Engineer: The target is a bacterial enzyme, 6-carboxy-5,6,7,8-tetrahydropterin synthase, and the binder is a 77-residue helical minibinder.

The target sequence is MPQNPFICKKVSFEAGHRLPHHHSKCKNLHGHHYELEVMIGGPLSLDQQSSSYGMVADFHDLKHILKKHILEPWDHAFFVYEKDLELLNFLNSLPEHKTVVTPLPPTAEHLAQLAFNTLNQQMPQNWNLKIVRLYETPTCWAEVSNSLED

The starting binder is KSYEDYAQLLYDFIKKMGVSKEKQKKAKKKVEKLLKNKEKMSLEMFIFGLEMILFQIGGNEDELEELFEILDKAENN

Predicted structure:
């Protein structure tokens, strides 16, 4: 039998971070144009009474989920490792910033993990999240995939 | 070089970028708040604060890197 289809949606946002374990004397803000690719696997809906008949998932619904749970909290945010206390104390002394505190240093790998986990919790249960891929640059990305055997 | 000297490098940079007068005023207001706390922060954190302000007014990845190189040269000079 042919493999189930999947769909992909790509979104982009701007965000900044620093990595506190960097050996440079001058720790600087690293700002990136991130691109996030999200892949949802089949099967096709065969419920003719559903508005999603013949779809893996409705792109309109996927767009809204990505906007609400990724873009709104992450766009123009500073990602800050929770143990980077110097930076956290500095940011807490300043108003008017958007901060996302991360359990591990905010590498492309960890941000991809956070995105995968958030989306997997927020998507309809019948959607099969296959891959989240986060581009830090056009040629450098980190990827998290569903670990289920296939 | 004083913290005010580094702040002037940011002002010159955003003016060179062609950023709107509204964004320049917004940046200046944020720098003034940063300067009020200068005695509570290292130069490294002050420079990070200047980078943060550029990001907040819409500075892109290349502009952030360019400003950092300017500030880093000034620190090591």
């Amino acid at each position: 039998m042919p493999q189930n289809p999947f769909i992909c949606k790509k979104v982009s946002f701007e965000a900044g971070h620093r990595l506190p374990h960097h050996h440079s004397k001058c720790k600087n803000l690293h700002g990136h144009h991130y691109e996030l690719e999200v892949m949802i696997g089949g099967p096709l809906s065969l419920d003719q009474q559903s508005s999603s008949y013949g779809m893996v998932a409705d792109f309109h619904d996927l767009k809204h989920i990505l906007k609400k749970h990724i873009l709104e909290p992450w766009d123009h945010a500073f990602f800050v490792y929770e143990k980077d206390l110097e930076l956290l104390n500095f940011l807490n002394s300043l108003p008017e910033h958007k901060t996302v505190v991360t359990p591990l240093p905010p590498t492309a790998e960890h941000l991809a993990q956070l995105a995968f986990n958030t989306l997997n919790q927020q998507m309809p249960q019948n959607w099969n999240l296959k891959i989240v891929r986060l581009y830090e640059t056009p040629t450098c990305w980190a990827e998290v995939s569903n670990s289920l055997e296939d | 070089k004083s913290y005010e000297d580094y702040a002037q490098l940011l002002y010159d940079f955003i003016k060179k970028m062609g950023v709107s007068k509204e964004k320049q005023k917004k940046a200046k207001k944020k720098v003034e708040k940063l300067l009020k706390n200068k005695e509570k922060m290292s130069l490294e954190m002050f420079i990070f604060g200047l980078e943060m302000i550029l990001f907040q007014i819409g500075g892109n990845e290349d502009e952030l890197e360019e400003l950092f190189e300017i500030l880093d040269k000034a620190e090591n000079n």

Where does it sit?

Analyst: Across a site that spans the target's helix from Glu86 to Ser93, strand residues such as Leu29 and Phe78, and the loops around Cys26, His76 and Glu96. The binder faces it with helices 2, 3 and 4. All structures and binding effects here are computed predictions, not laboratory measurements.

Engineer: In the first trial, what comes of changing the binder's glycine 49 to tryptophan?

Analyst: A predicted loss. Gly49, in helix 3, only grazes the target's Phe90, and with tryptophan there is no reliable placement for the binder. The large ring probably lacks room so close to the target's helix.

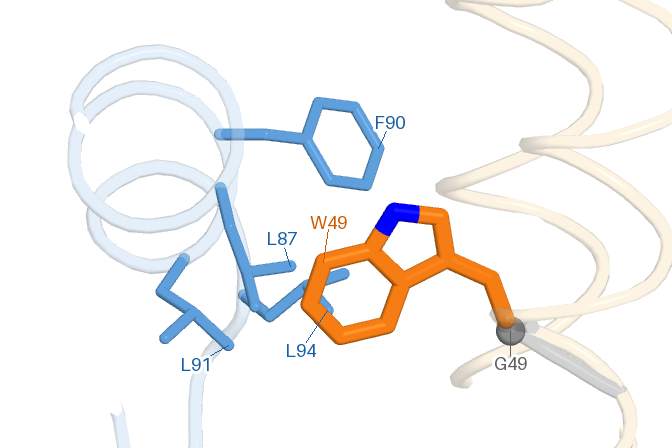
Glycine 49 to tryptophan near Leu87, Phe90, Leu91 and Leu94, with the old side chain gray, the new one orange and target residues blue. These views use one predicted model apiece and draw its polar contacts as dashes; the text follows the consensus of the predictions, so the two can differ.

Engineer: And glutamate 44 to phenylalanine, in the same helix?

Analyst: That is also a predicted loss. Glu44 lies against the target's Lys27, while the variant's position is uncertain. An acid may suit this lysine-bearing loop better than an uncharged ring.

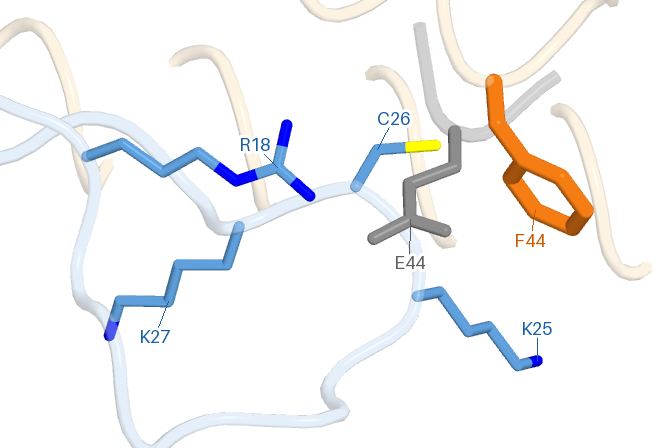
Glutamate 44 to phenylalanine, near the target's Arg18, Lys25, Cys26 and Lys27.

Engineer: What about lysine 29 to arginine, in helix 2?

Analyst: Predicted binding is essentially unchanged. Neither side chain holds a lasting contact with the target, and the charge is the same. The starting sequence remains the working design.

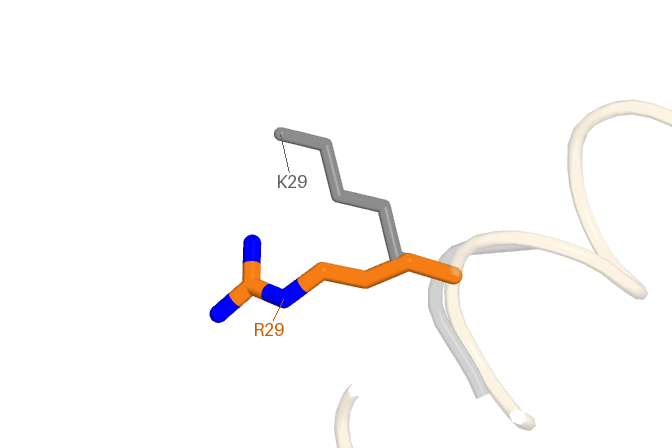
Lysine 29 to arginine, with no target residue close enough to draw.

Engineer: Suppose we combine glutamate 44 to aspartate, glycine 49 to arginine and glutamate 61 to tyrosine.

Analyst: The predicted loss is large, and no dependable complex emerges. The mutations shorten the acid beside the target's Lys27, add bulk near its Phe90, and replace the helix 4 glutamate that hydrogen-bonds to its His32. Any of them could contribute.

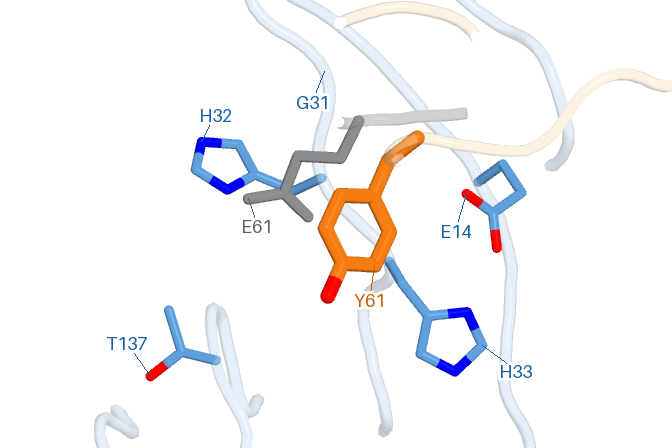
Glutamate 61 to tyrosine, near the target's Glu14, Gly31, His32, His33 and Thr137.

Engineer: How about methionine 45 to asparagine, phenylalanine 55 to lysine and phenylalanine 68 to glutamate?

Analyst: Another large predicted loss, with the binder's placement unresolved. Met45 normally covers the target's Glu86, Leu87 and Phe90, Phe55 nestles among its Ala15, Leu29, His76 and Phe78, and Phe68 meets its Asn28. Making them all polar probably removes too much hydrophobic packing.

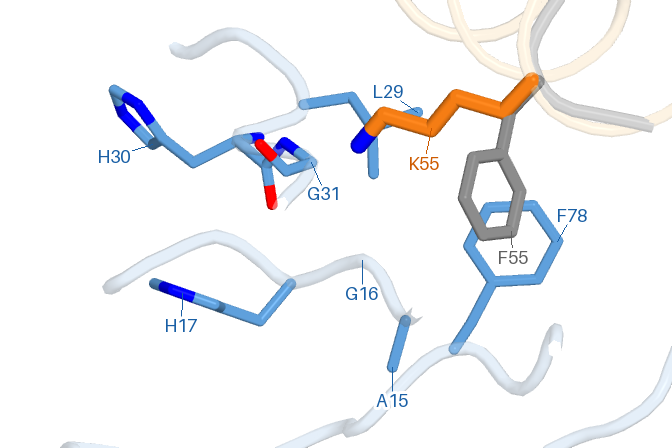
Phenylalanine 55 to lysine, laid onto the earlier design's pose, near the target's Ala15, Gly16, Leu29 and Phe78.

Engineer: What does glutamate 75 to aspartate do?

Analyst: It makes no real difference to the prediction. Near the end of helix 4, neither acid engages the target consistently, so shortening the side chain has little to disturb.

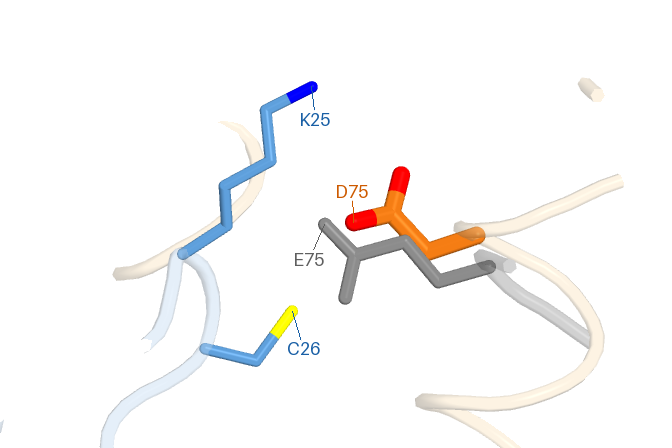
Glutamate 75 to aspartate, near the target's Lys25 and Cys26.

Engineer: And leucine 64 to tyrosine, also in helix 4?

Analyst: It brings a predicted loss. Leu64 rests on the target's Leu29; tyrosine keeps that contact, hydrogen-bonds to its backbone and reaches His30 and Gly31. But the binder's Phe55 loses Leu29, and its Glu61 comes near the like-charged target Glu14. The larger ring seems to gain contacts at its neighbors' expense.

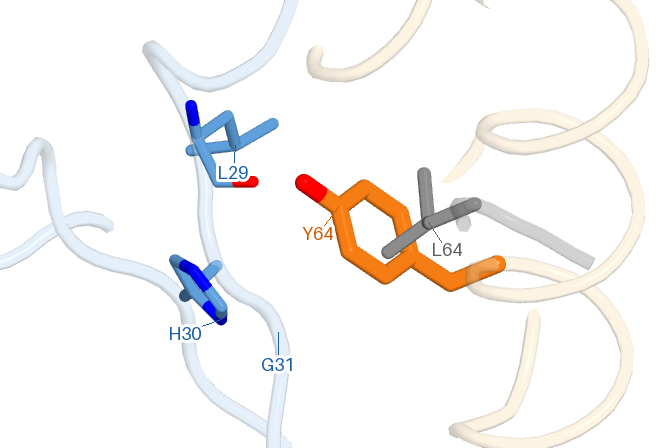
Leucine 64 to tyrosine, beside the target's Leu29, His30 and Gly31.

Engineer: Take phenylalanine 48 to tyrosine, glutamate 51 to aspartate and glutamine 56 to glutamate, all in helix 3.

Analyst: The predicted effect is neutral. Tyr48 keeps the target's Arg18, Leu29 and Leu87 but gives up Asn28 and Phe90, and Asp51 still meets Leu29. Glu56 hydrogen-bonds to the target's His97, which glutamine only brushed, and the binder's Ser42 bonds to Glu86. New polar contacts may offset lost packing.

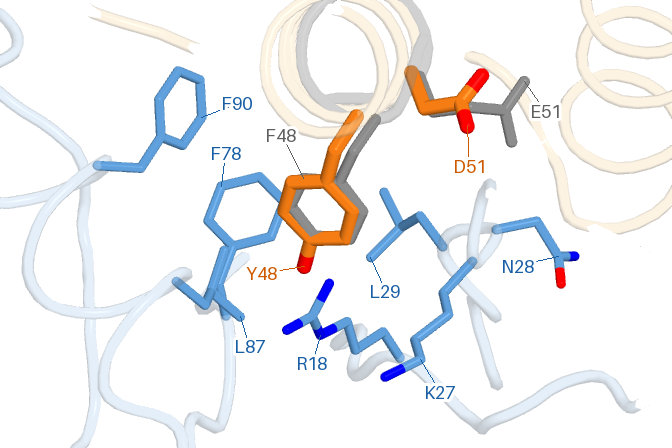
Phenylalanine 48 to tyrosine and glutamate 51 to aspartate, near the target's Arg18, Leu29, Leu87 and Phe90.

Engineer: What about phenylalanine 68 to tyrosine?

Analyst: Again the prediction holds level. The ring stays on the target's Asn28 and adds Lys27. This polar patch appears to accept a hydroxyl without rewarding it.

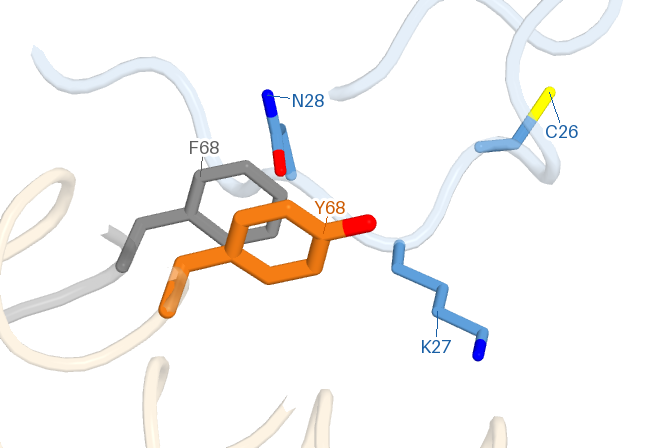
Phenylalanine 68 to tyrosine, beside the target's Cys26, Lys27 and Asn28.

Engineer: Now leucine 34 to phenylalanine, glutamate 61 to tryptophan and aspartate 72 to serine?

Analyst: Together they give a predicted loss. Phe34, in helix 2, meets the target's Phe90 and Leu94 as leucine did, and position 72 stays clear of the target. Trp61 spreads toward Ala15 and Gly16 but lacks the hydrogen bond to His32, while the binder's Phe55 slips off Leu29, and Phe48 and Phe68 off Asn28. Crowding is plausible, though no mutation is isolated.

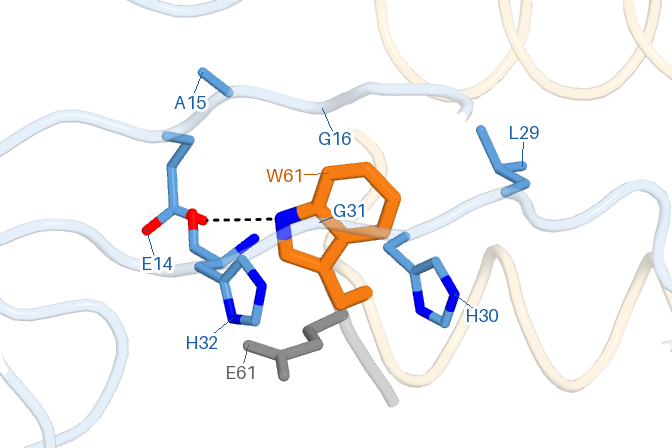
Glutamate 61 to tryptophan, near the target's Ala15, Gly16, His30, Gly31 and His32.

Engineer: What happens with lysine 29 to arginine, methionine 52 to tyrosine and aspartate 72 to glutamate?

Analyst: A predicted gain, and all three enter the working design. Met52, in helix 3, touches the target's Phe78, Leu91 and Leu94; tyrosine keeps these and reaches Leu29 and His97. Nearby, the binder's Phe48 gains Phe78, and Phe55 shifts toward Gly16 and Ala77. Arg29 was neutral alone and Glu72 makes no stable contact, so better filling by Tyr52 is a likely but unproven explanation.

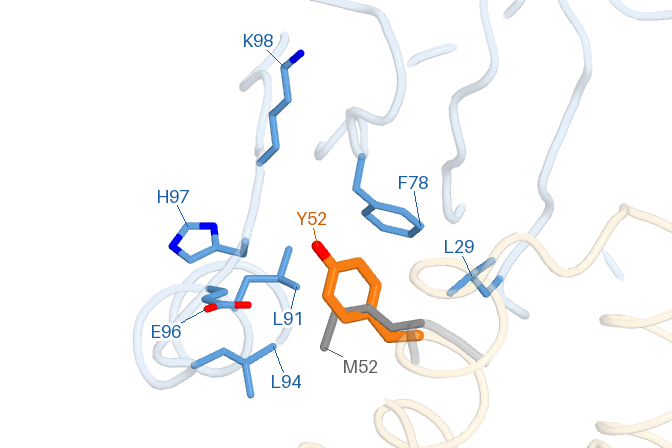
Methionine 52 to tyrosine, among the target's Leu29, Phe78, Leu91, Leu94 and His97.

Engineer: From there, what of phenylalanine 55 to leucine, glutamate 65 to methionine and glutamate 69 to lysine?

Analyst: The result is a predicted loss. Leu55 holds the target's Ala15 and His76 and picks up Phe78, but loses Gly16, Leu29 and Ala77. Positions 65 and 69, in helix 4, stay off the target. Leucine may fill the space less well than a ring, despite new polar contacts elsewhere with the target's Glu96 and His76.

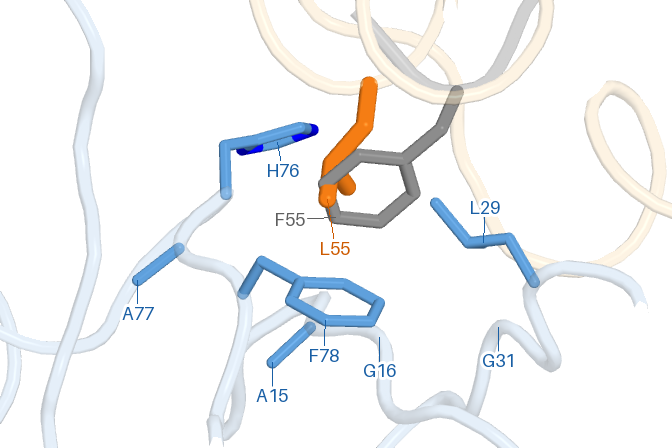
Phenylalanine 55 to leucine, near the target's Ala15, Gly16, Leu29, His76 and Phe78.

Engineer: And glutamate 61 to threonine, leucine 64 to asparagine and phenylalanine 68 to isoleucine?

Analyst: That set produces a large predicted loss. Thr61 touches the target's Gly31 without bonding to His32, Asn64 lets go of Leu29, and Ile68 trades a faint contact with Asn28 for one with Leu29. Helix 4 seems to lose much of its grip.

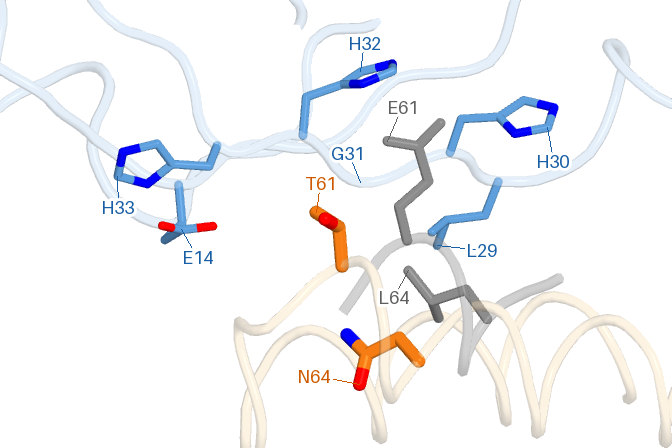
Glutamate 61 to threonine and leucine 64 to asparagine, near the target's Leu29, Gly31 and His32.

Engineer: What about glutamate 61 to lysine on its own?

Analyst: The charge reversal is a predicted loss. Lysine lies against the target's Gly31, and the hydrogen bond to His32 disappears. Tyrosine, tryptophan and threonine here also appeared in losing trials, which fits a preference for an acid that accepts that bond.

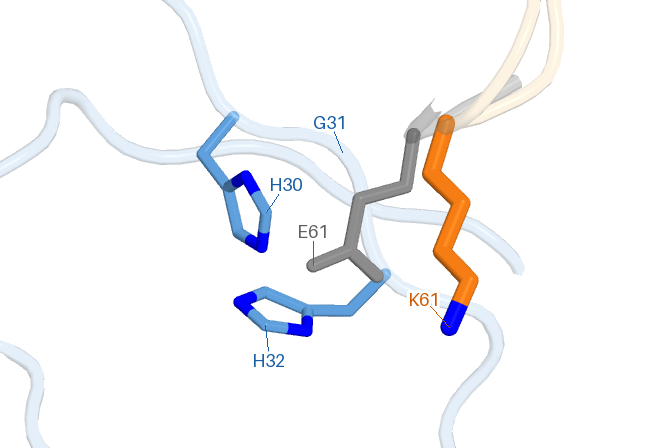
Glutamate 61 to lysine, beside the target's His30, Gly31 and His32.

Engineer: How do lysine 30 to glutamate, methionine 45 to asparagine and phenylalanine 55 to leucine fare?

Analyst: They amount to a large predicted loss. In helix 2, Glu30 touches the target's Pro95 but cannot keep lysine's salt bridge to Glu96. Asn45 retains Phe90 but loses Glu86, and Leu55 leaves Ala15, Gly16 and Ala77. New hydrogen bonds to the target's His76 and Thr99 apparently cannot compensate, though the blame cannot be divided.

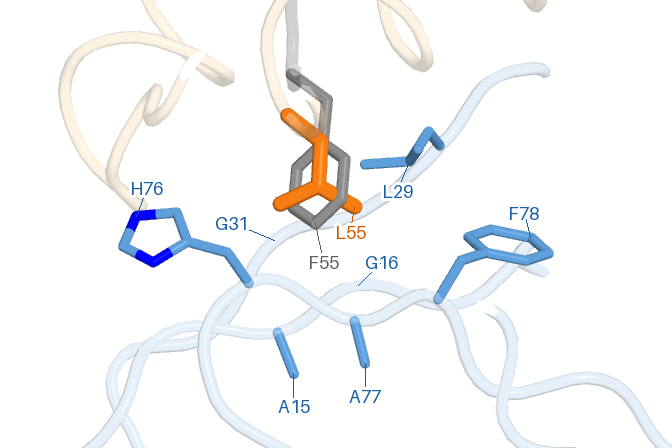
Phenylalanine 55 to leucine, near the target's Ala15, Leu29, His76, Ala77 and Phe78.

Engineer: Consider glutamate 51 to tryptophan, phenylalanine 55 to histidine and glutamine 56 to leucine.

Analyst: The predicted loss is large here too, and no trustworthy arrangement is found. The mutations add bulk beside the target's Leu29, make the ring at 55 more polar, and remove the side chain now hydrogen-bonded to the target's Glu96 backbone. Their separate effects are unknown.

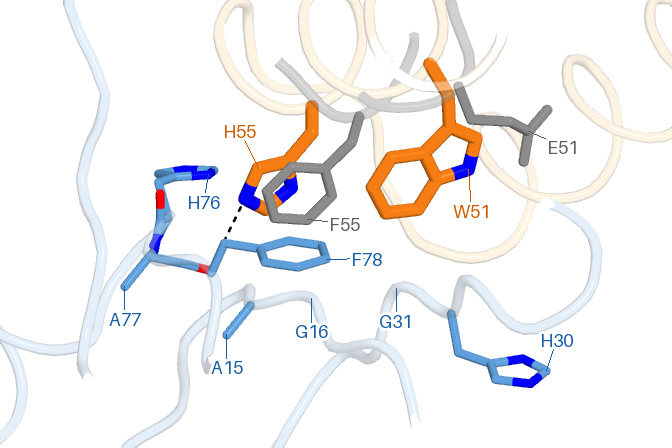
Phenylalanine 55 to histidine and glutamate 51 to tryptophan, near the target's Ala15, Gly16, His76 and Phe78.

Engineer: What does glutamate 75 to tyrosine give?

Analyst: A predicted gain, so Tyr75 joins the working design. Where glutamate had no lasting contact, the ring lies on the target's Cys26. The binder's Glu65 also gains a hydrogen bond to Asn28, and Phe55 recovers Phe78. Since aspartate changed nothing, the ring's broad surface probably helps seat the end of helix 4.

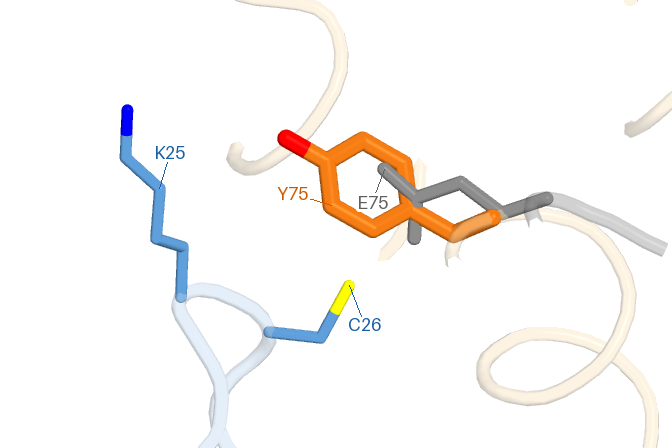
Glutamate 75 to tyrosine, beside the target's Lys25 and Cys26.

Engineer: And glutamine 56 to arginine?

Analyst: Predicted binding stays about the same. Arginine exchanges a hydrogen bond to the target's Glu96 backbone for one to its His76 backbone, apparently an even trade. Gln56 stays.

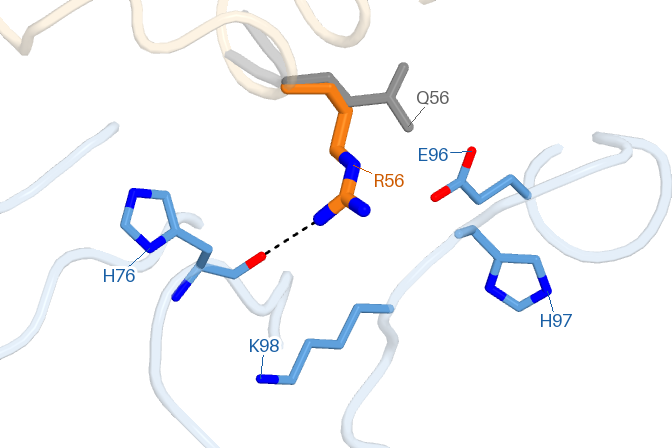
Glutamine 56 to arginine, near the target's His76, Glu96, His97 and Lys98.

Engineer: What about lysine 33 to tyrosine, in helix 2?

Analyst: That yields a predicted gain and is kept. Lysine only skims the target's Pro95, whereas tyrosine lies against Leu94 and Pro95 and hydrogen-bonds to the Ser93 backbone. A ring with a polar tip seems well suited to nonpolar side chains beside an accessible backbone.

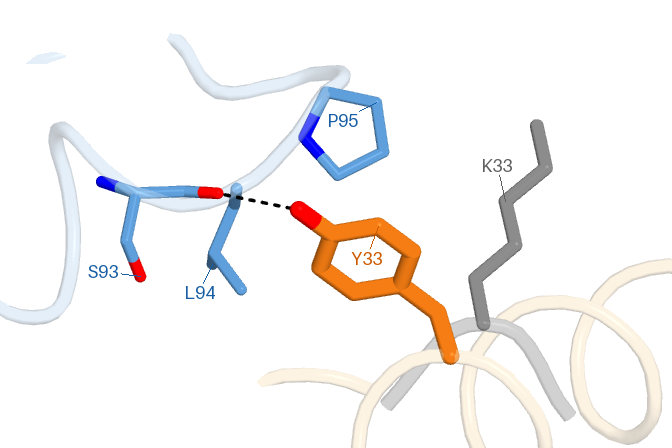
Lysine 33 to tyrosine, beside the target's Ser93, Leu94 and Pro95.

Engineer: Which design is best overall?

Analyst: That last one, carrying Arg29, Tyr33, Tyr52, Glu72 and Tyr75. It shows a large predicted gain over the start, with a confidently modelled interface in which Glu72 now hydrogen-bonds to the target's His21.

Its sequence is KSYEDYAQLLYDFIKKMGVSKEKQKKAKRKVEYLLKNKEKMSLEMFIFGLEYILFQIGGNEDELEELFEILEKAYNN

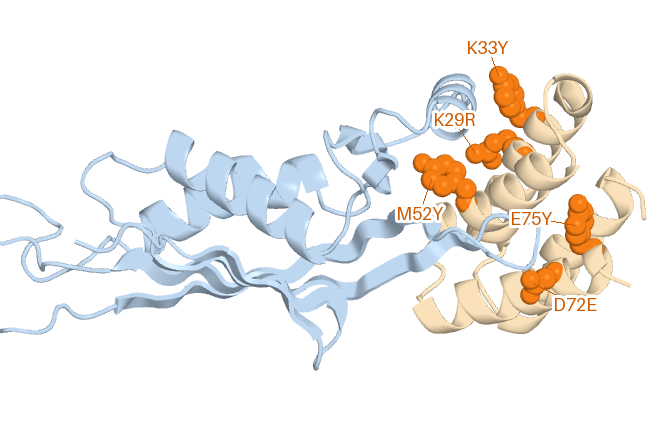
The final complex, with the target pale blue, the binder pale orange and side chains that differ from the start as orange spheres.

Engineer: So what does this target want from a binder?

Analyst: The predictions favor a hydrophobic face on helix 3, with the binder's Met45, Phe48, Tyr52 and Phe55 covering the target's Leu29, Phe78, Phe90 and their neighbors, though that evidence comes from combined mutations. At the edges, they favor tyrosine at 33 against the target's Leu94 and Pro95, and at 75 against its Cys26. They also support an acid at 61 near the target's His32 and at 44 near its lysine-bearing loop and, less directly, a lysine at 30 paired with its Glu96. Position 56 tolerates several polar side chains, and 68 takes phenylalanine or tyrosine.

They argue against large rings in place of the binder's Glu44, Gly49 or Leu64, a positive charge at 61, and smaller or more polar residues at 45 and 55. Added contacts appear most useful when they leave the central packing intact.